User: The target is a zinc ribbon domain-containing protein from Streptomycetaceae: MPVRYRAACPDCRASFELTPGALRLAIGASRRTTFYSFTCPECGAAVRKPAGERIVELLSGGGVSTLRLHPTTS

The starting nanobody is: QVQLQESGGGLVQAGGSLRLSCAASGHISSDIPFGWFRQAPGKEREFVGAIPWDDDLASYADSVKDRFTISRDNAKNTVYLEMNNLKPEDTAVYYCAATDLSRGFFYDSHYIKYWGQGTQVTVSS

Structure prediction before any mutation:
């Protein structure tokens, strides 16, 4: 199912639609290390925002590129 | 459990606007994610859009990009769908949808636990 995301840039206050390829999702061990990011298409600012469980579901379900932290033990 | 009641459907001319409301009741919290699906006659129920309660990031089907806006009022447990620049292909029964405990994908109707009764939207040419 092709989807679009509506996001806003906190720096320039623009609102815009992004394809899933324009966002990235990082899933860490805690909420402080779980966030999504994109580059504002209007001003070029790097935007990073916390990603709660629902945002993780919306982004991963839409095919956003996801990086998961994997604990390493040996 | 959860009951969903849609309202605001009706007949509108192409190019017009309409605002749908979905009121939720029962044992729900502000944590229950809300979304909208629609079903045209003879077609499968399709995703329209969804919004989490704690961010302004919303997702939409590509077919409604730039025309529909989802918003919510968490104090009233209500989700809205503002539809602008309506087209005849938007004609459908619109359903409010919710999943219990935020554990599914809103893009596939198979993951939806709670449905409203639906409200008809008809866009005349």
């Amino acid at each position: 199912m092709p989807v679009r995301y509506r996001a806003a840039c906190p720096d320039c206050r623009a609102s815009f639609e992004l394809t899933p390829g324009a966002l990235r999702l990082a899933i860490g061990a805690s909420r402080r290390t779980t966030f999504y990011s994109f580059t504002c298409p209007e001003c070029g600012a790097a935007v990073r925002k916390p990603a709660g469980e629902r945002i993780v579901e919306l982004l991963s379900g839409g095919g956003v590129s996801t990086l998961r932290l994997h604990p390493t033990t040996s | 459990q959860v009951q969903l009641q849609e309202s605001g459907g009706g007949l509108v001319q192409a190019g017009g606007s309409l605002r749908l409301s979905c009121a939720a009741s029962g044992h729900i919290s502000s944590d229950i994610p809300f979304g909208w699906f629609r079903q045209a006659p003879g077609k499968e129920r399709e995703f329209v859009g969804a919004i989490p309660w704690d961010d302004d990031l919303a997702s939409y089907a590509d077919s409604v990009k730039d025309r529909f806006t989802i918003s919510r009022d968490n104090a009233k447990n209500t989700v809205y769908l503002e539809m602008n620049n309506l087209k005849p292909e938007d004609t459908a029964v619109y359903y409010c949808a919710a999943t219990d405990l935020s554990r599914g994908f809103f893009y596939d109707s198979h993951y939806i636990k709670y449905w409203g009764q639906g409200t008809q939207v008809t866009v005349s040419s």

Where does it sit?

Model: Its CDR2 and adjoining framework pair with the target strand carrying Arg4 and Arg6, while all three CDRs meet the helix carrying Arg54 and Leu58. Numbering is sequential, not an antibody scheme. Every structure and binding outcome here is computed, not measured. Each round edits the template, the best design so far.

User: Do aspartate 31 to valine and isoleucine 32 to serine reduce affinity?

Model: Yes, predicted affinity drops sharply. Originally Asp31 rests against target Arg54 and Ile32 grazes it. The variant has no reliable pose to explain the loss.

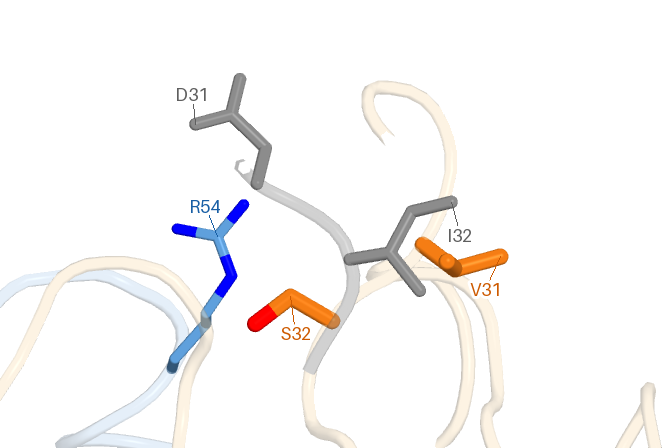
Aspartate 31 to valine and isoleucine 32 to serine, overlaid on the earlier pose near target Arg54, with old side chains gray, new orange and target blue. Only one of the repeated predictions is pictured each time, with dashes for its possible hydrogen bonds; the description keeps to bonds found in a majority of the models.

User: Is leucine 57 to isoleucine favourable?

Model: No, it is predicted to be very unfavourable. Leu57 nestles among target Tyr5, Ala7, Tyr36 and Leu59. The variant cannot be placed confidently, so the cause is unclear.

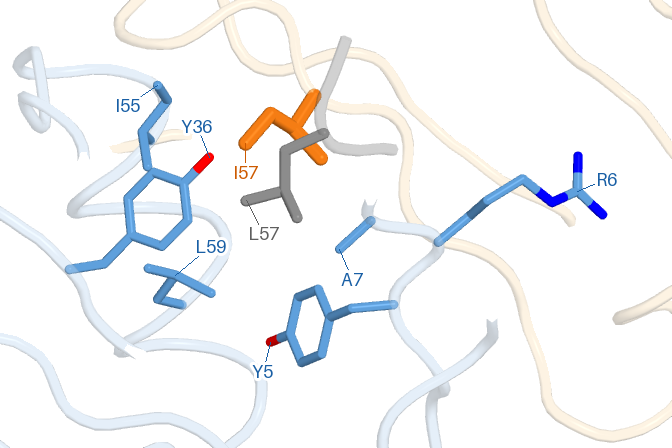
Leucine 57 to isoleucine, overlaid on the earlier pose near target Tyr5, Ala7 and Tyr36.

User: Is phenylalanine 105 to serine harmful or helpful?

Model: Helpful, by prediction, and it enters the template. Phe105's contact with target Gly61 goes, but binder Tyr107 gains one with target Gly62. Removing the ring may let the loop settle.

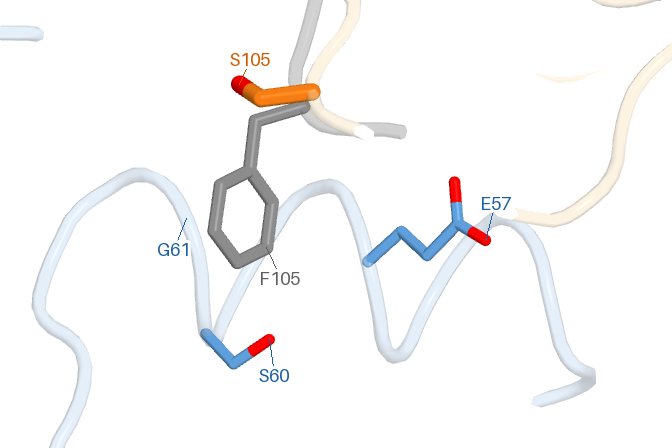
Phenylalanine 105 to serine near target Glu57, Ser60 and Gly61.

User: Do proline 33 to aspartate and leucine 101 to aspartate strengthen binding?

Model: Yes, modelled binding strengthens, and both are kept. Asp33 adds a salt bridge to proline's packing against target Arg54, while position 101 keeps its backbone hydrogen bond there. Binder Gly104 and Ser102 gain hydrogen bonds to target Arg54 and Glu53, respectively. Acids plausibly suit the positive arginine, though neither edit is isolated here.

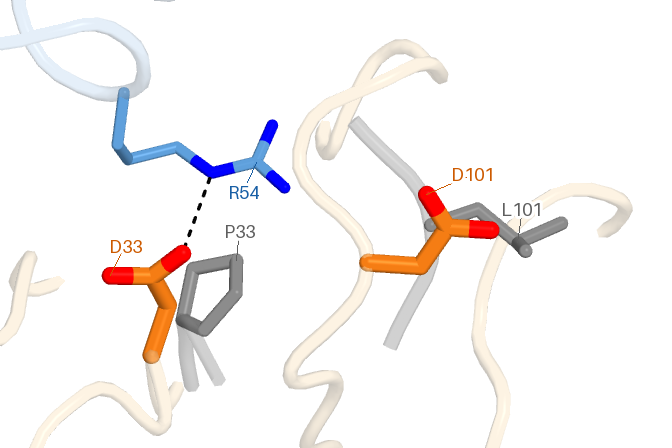
Proline 33 to aspartate and leucine 101 to aspartate near target Arg54.

User: Do aspartate 56 to glutamate and serine 105 to lysine lower affinity?

Model: Yes, computed affinity falls steeply. In the template, Asp56 forms a salt bridge with target Lys49, and Ser105 now hydrogen-bonds to target Glu57. Longer side chains may not fit, but no dependable pose emerges.

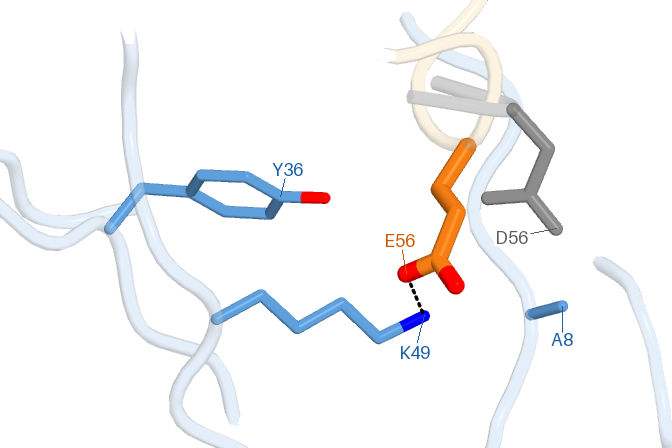
Aspartate 56 to glutamate near target Ala8, Tyr36 and Lys49.

User: Are aspartate 54 to threonine and serine 102 to glycine favourable?

Model: No, the prediction is far worse. Binder position 54 loses its faint contact with target Gly52 and Ile55. Gly102 lacks the hydroxyl that bonds to target Glu53 and only brushes Arg54 and Glu57. The pose shifts and CDR2 loses packing, perhaps because an anchor is gone.

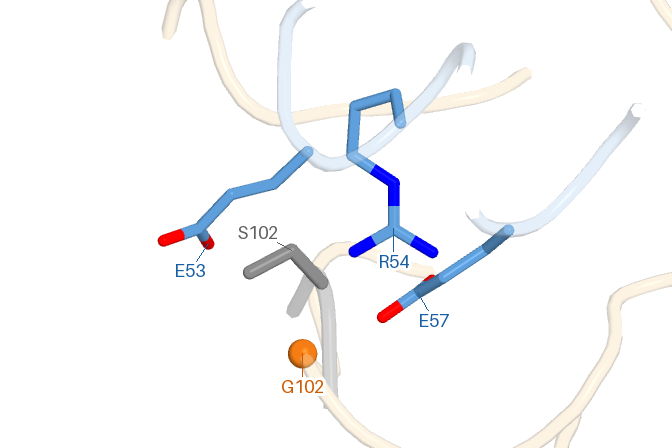
Serine 102 to glycine near target Glu53, Arg54 and Glu57.

User: Do glycine 104 to glutamine and phenylalanine 106 to glutamate harm or help?

Model: They are predicted to do great harm. Both original residues contact target Arg54, and Phe106 makes a backbone hydrogen bond with target Glu57. Lost flexibility or repulsion between glutamates could matter, but the variant's placement is uncertain.

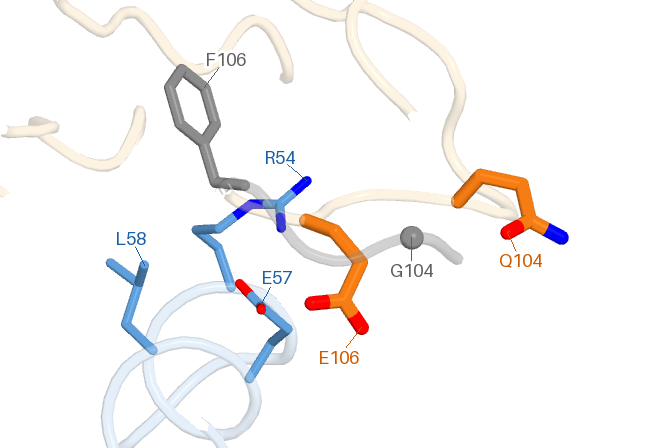
Glycine 104 to glutamine and phenylalanine 106 to glutamate, overlaid on the earlier pose near target Arg54 and Glu57.

User: Does alanine 50 to leucine bring stronger binding?

Model: No, predicted binding weakens. Alanine touches target Leu58, and leucine also reaches Arg54, possibly crowding a snug spot.

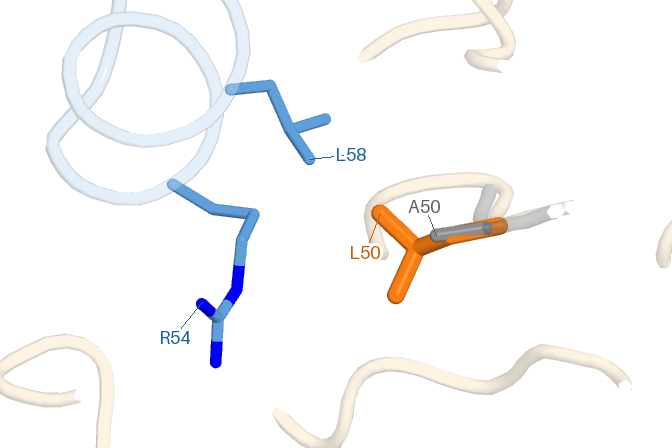
Alanine 50 to leucine near target Arg54 and Leu58.

User: Do leucine 57 to isoleucine and alanine 58 to isoleucine reduce affinity?

Model: No, they raise predicted affinity and join the template. Ile57 keeps target Tyr5, Ala7, Tyr36 and Ile55 but loses Leu59. Ile58 retains the backbone pairing with target Arg6, which binder Tyr60 stops touching. These contacts don't explain the gain, though branching near the backbone may favour a strand. Ile57 alone fares badly in the starting design, so its partner or the intervening edits presumably matter.

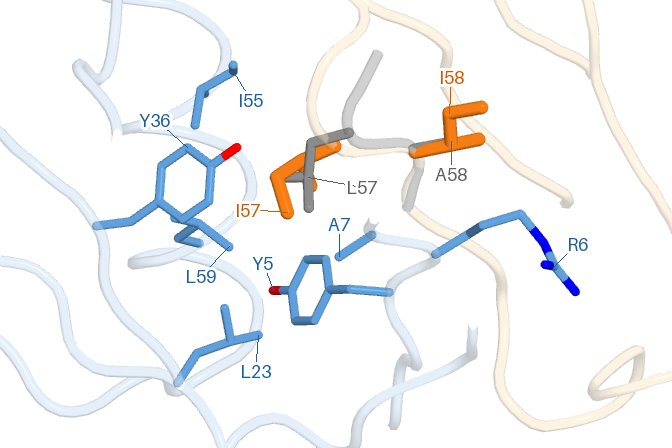
Leucine 57 to isoleucine and alanine 58 to isoleucine near target Tyr5, Arg6 and Tyr36.

User: Is aspartate 31 to glycine favourable?

Model: It is neutral in the prediction and is not kept. Neither residue holds a steady target contact in this template.

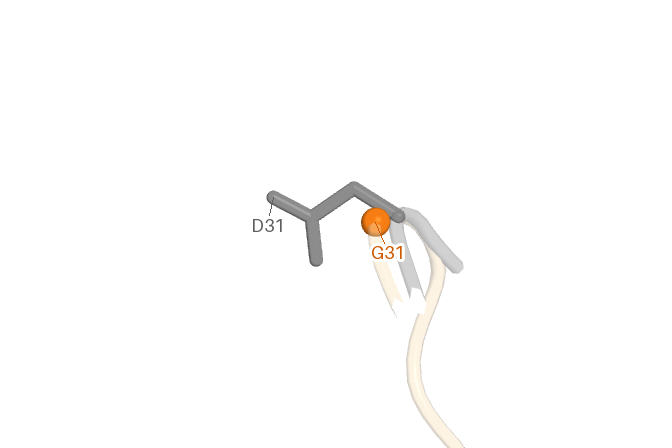
Aspartate 31 to glycine, with no target residue nearby.

User: Is aspartate 33 to serine harmful or helpful?

Model: Harmful, as modelled. Serine loses the salt bridge and merely grazes target Arg54 and Leu58, while CDR2 packing thins. This single edit supports a role for the negative charge.

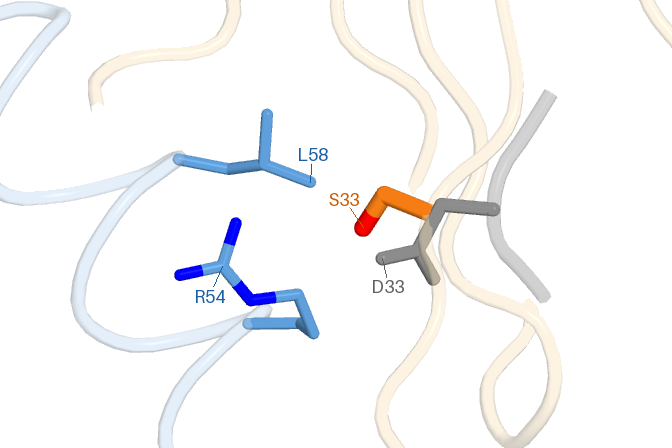
Aspartate 33 to serine near target Arg54 and Leu58.

User: Does serine 109 to proline strengthen binding?

Model: No, expected binding roughly matches the template, which stays. Neither residue engages the target.

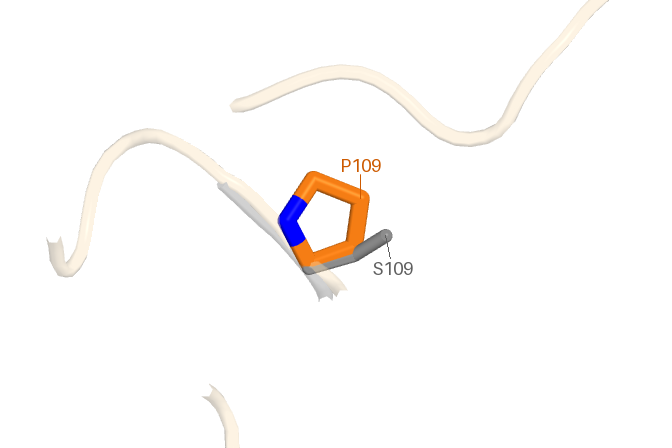
Serine 109 to proline, with no target residue nearby.

User: Do tyrosine 111 to aspartate and lysine 113 to aspartate lower affinity?

Model: No, predicted affinity is about level, and neither is kept. Both positions lie off the interface before and after.

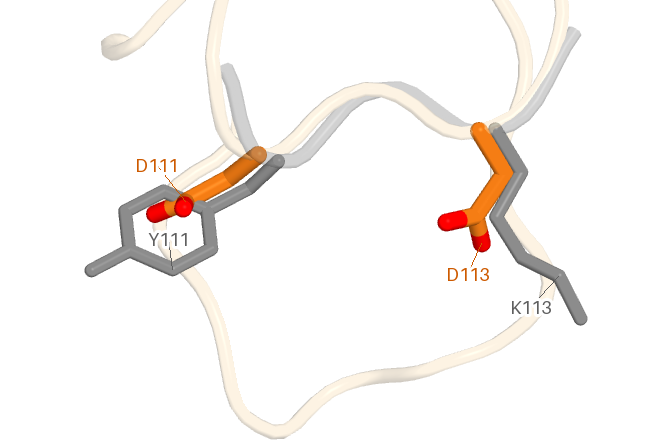
Tyrosine 111 to aspartate and lysine 113 to aspartate, with no target residue nearby.

User: Are serine 102 to proline and lysine 113 to aspartate favourable?

Model: They are computed to be neutral, so the template stands. Pro102 loses the hydrogen bond to target Glu53 but still leans on it, and position 113 stays clear. Binder Ile57 gains contact with target Leu23, perhaps compensating.

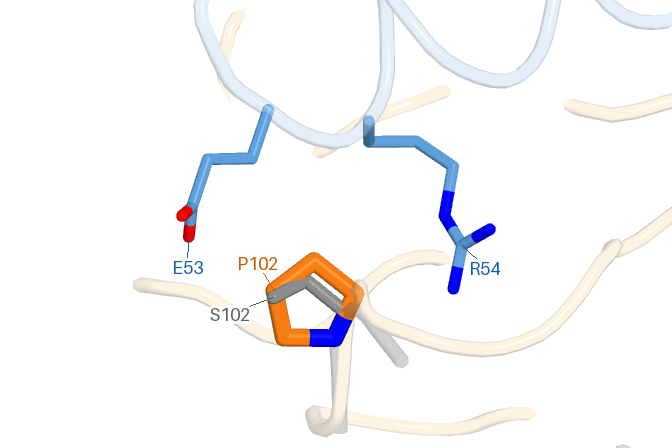
Serine 102 to proline near target Glu53 and Arg54.

User: Do aspartate 55 to proline and serine 102 to proline harm or help?

Model: They harm predicted binding. Pro102 now only skims target Glu53 and Glu57, and CDR2 trades some contacts for others. Binder position 55 has no steady contact either way, but since the previous round tolerates Pro102, Pro55 may be distorting CDR2.

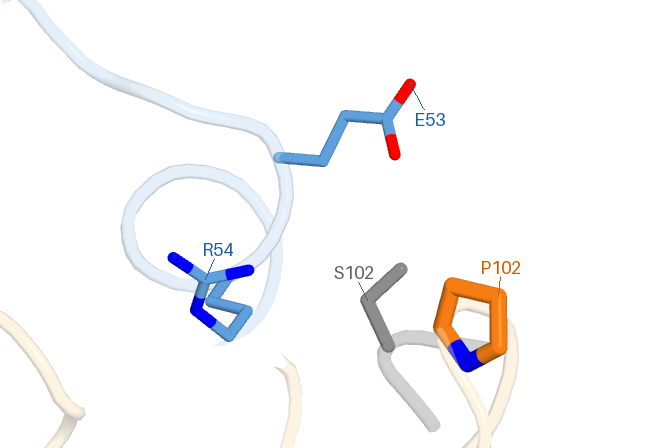
Serine 102 to proline beside target Glu53 and Arg54.

User: Do proline 52 to tryptophan and phenylalanine 106 to proline give stronger binding?

Model: No, modelled binding is much weaker, with no trustworthy pose. Pro52 fits against target Arg54, Ile55 and Leu58, where tryptophan may be too large. Pro106 removes both the ring lying on Arg54 and a backbone NH that may bond to target Glu57.

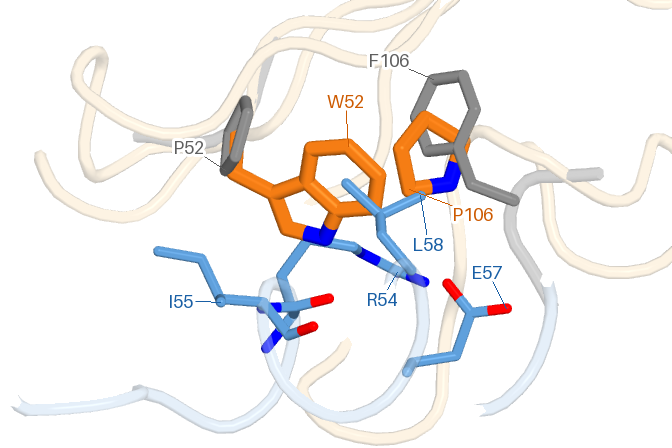
Proline 52 to tryptophan and phenylalanine 106 to proline, overlaid on the earlier pose near target Arg54, Ile55, Glu57 and Leu58.

User: Do serine 59 to aspartate and serine 105 to arginine reduce affinity?

Model: Yes, predicted affinity falls greatly. Ser59 sits against target Tyr5 and Leu58, and Ser105 bonds to target Glu57. Buried charge or added bulk could be responsible, but no convincing pose settles it.

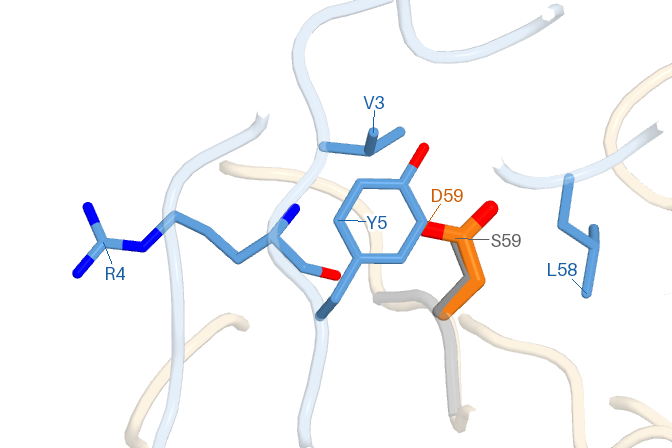
Serine 59 to aspartate, overlaid on the earlier pose near target Tyr5 and Leu58.

User: Which design is best overall?

Model: The round nine template, predicted to bind far better than the start: QVQLQESGGGLVQAGGSLRLSCAASGHISSDIDFGWFRQAPGKEREFVGAIPWDDDIISYADSVKDRFTISRDNAKNTVYLEMNNLKPEDTAVYYCAATDDSRGSFYDSHYIKYWGQGTQVTVSS

It carries Asp33, Ile57, Ile58, Asp101 and Ser105, and its modelled interface is confident.

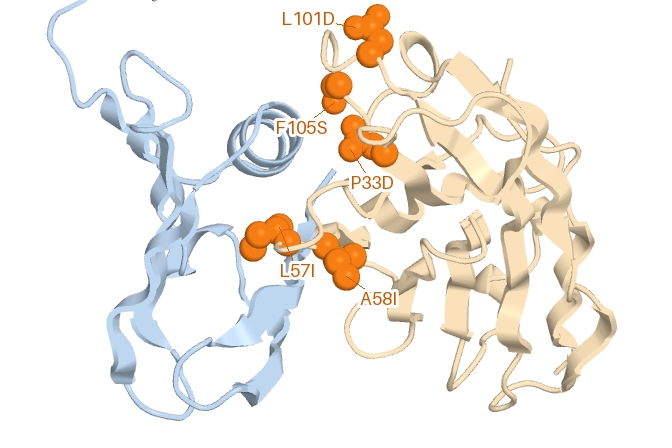
The final complex, target pale blue and binder pale orange, with changed side chains as orange spheres.

User: What does this target want from a binder?

Model: The predictions favour gripping both strand and helix. Binder positions 58, 60 and 62 pair backbones with target Arg6, Arg4 and Pro2, and Asp62 adds a salt bridge to Arg4. Hydrophobic Ile57, favoured here alongside Ile58, covers the patch around target Tyr5 and Tyr36.

On the helix, they favour an acid at binder position 33 facing target Arg54, supported by Phe106's ring and backbone hydrogen bonds from positions 101 and 104. Compact Ala50, Pro52 and Ser59 join aromatic Tyr107 around target Leu58. Small, polar Ser102 and Ser105 meet target Glu53 and Glu57, although proline can serve at 102.

They disfavour leucine at binder position 50 and serine at 33. Paired edits suggest, less certainly, avoiding bulk at 52, proline at 55, charge at 59, glycine at 102, long basic side chains at 105 and loss of the ring at 106. The edits tried at 109, 111 and 113 offer no predicted gain.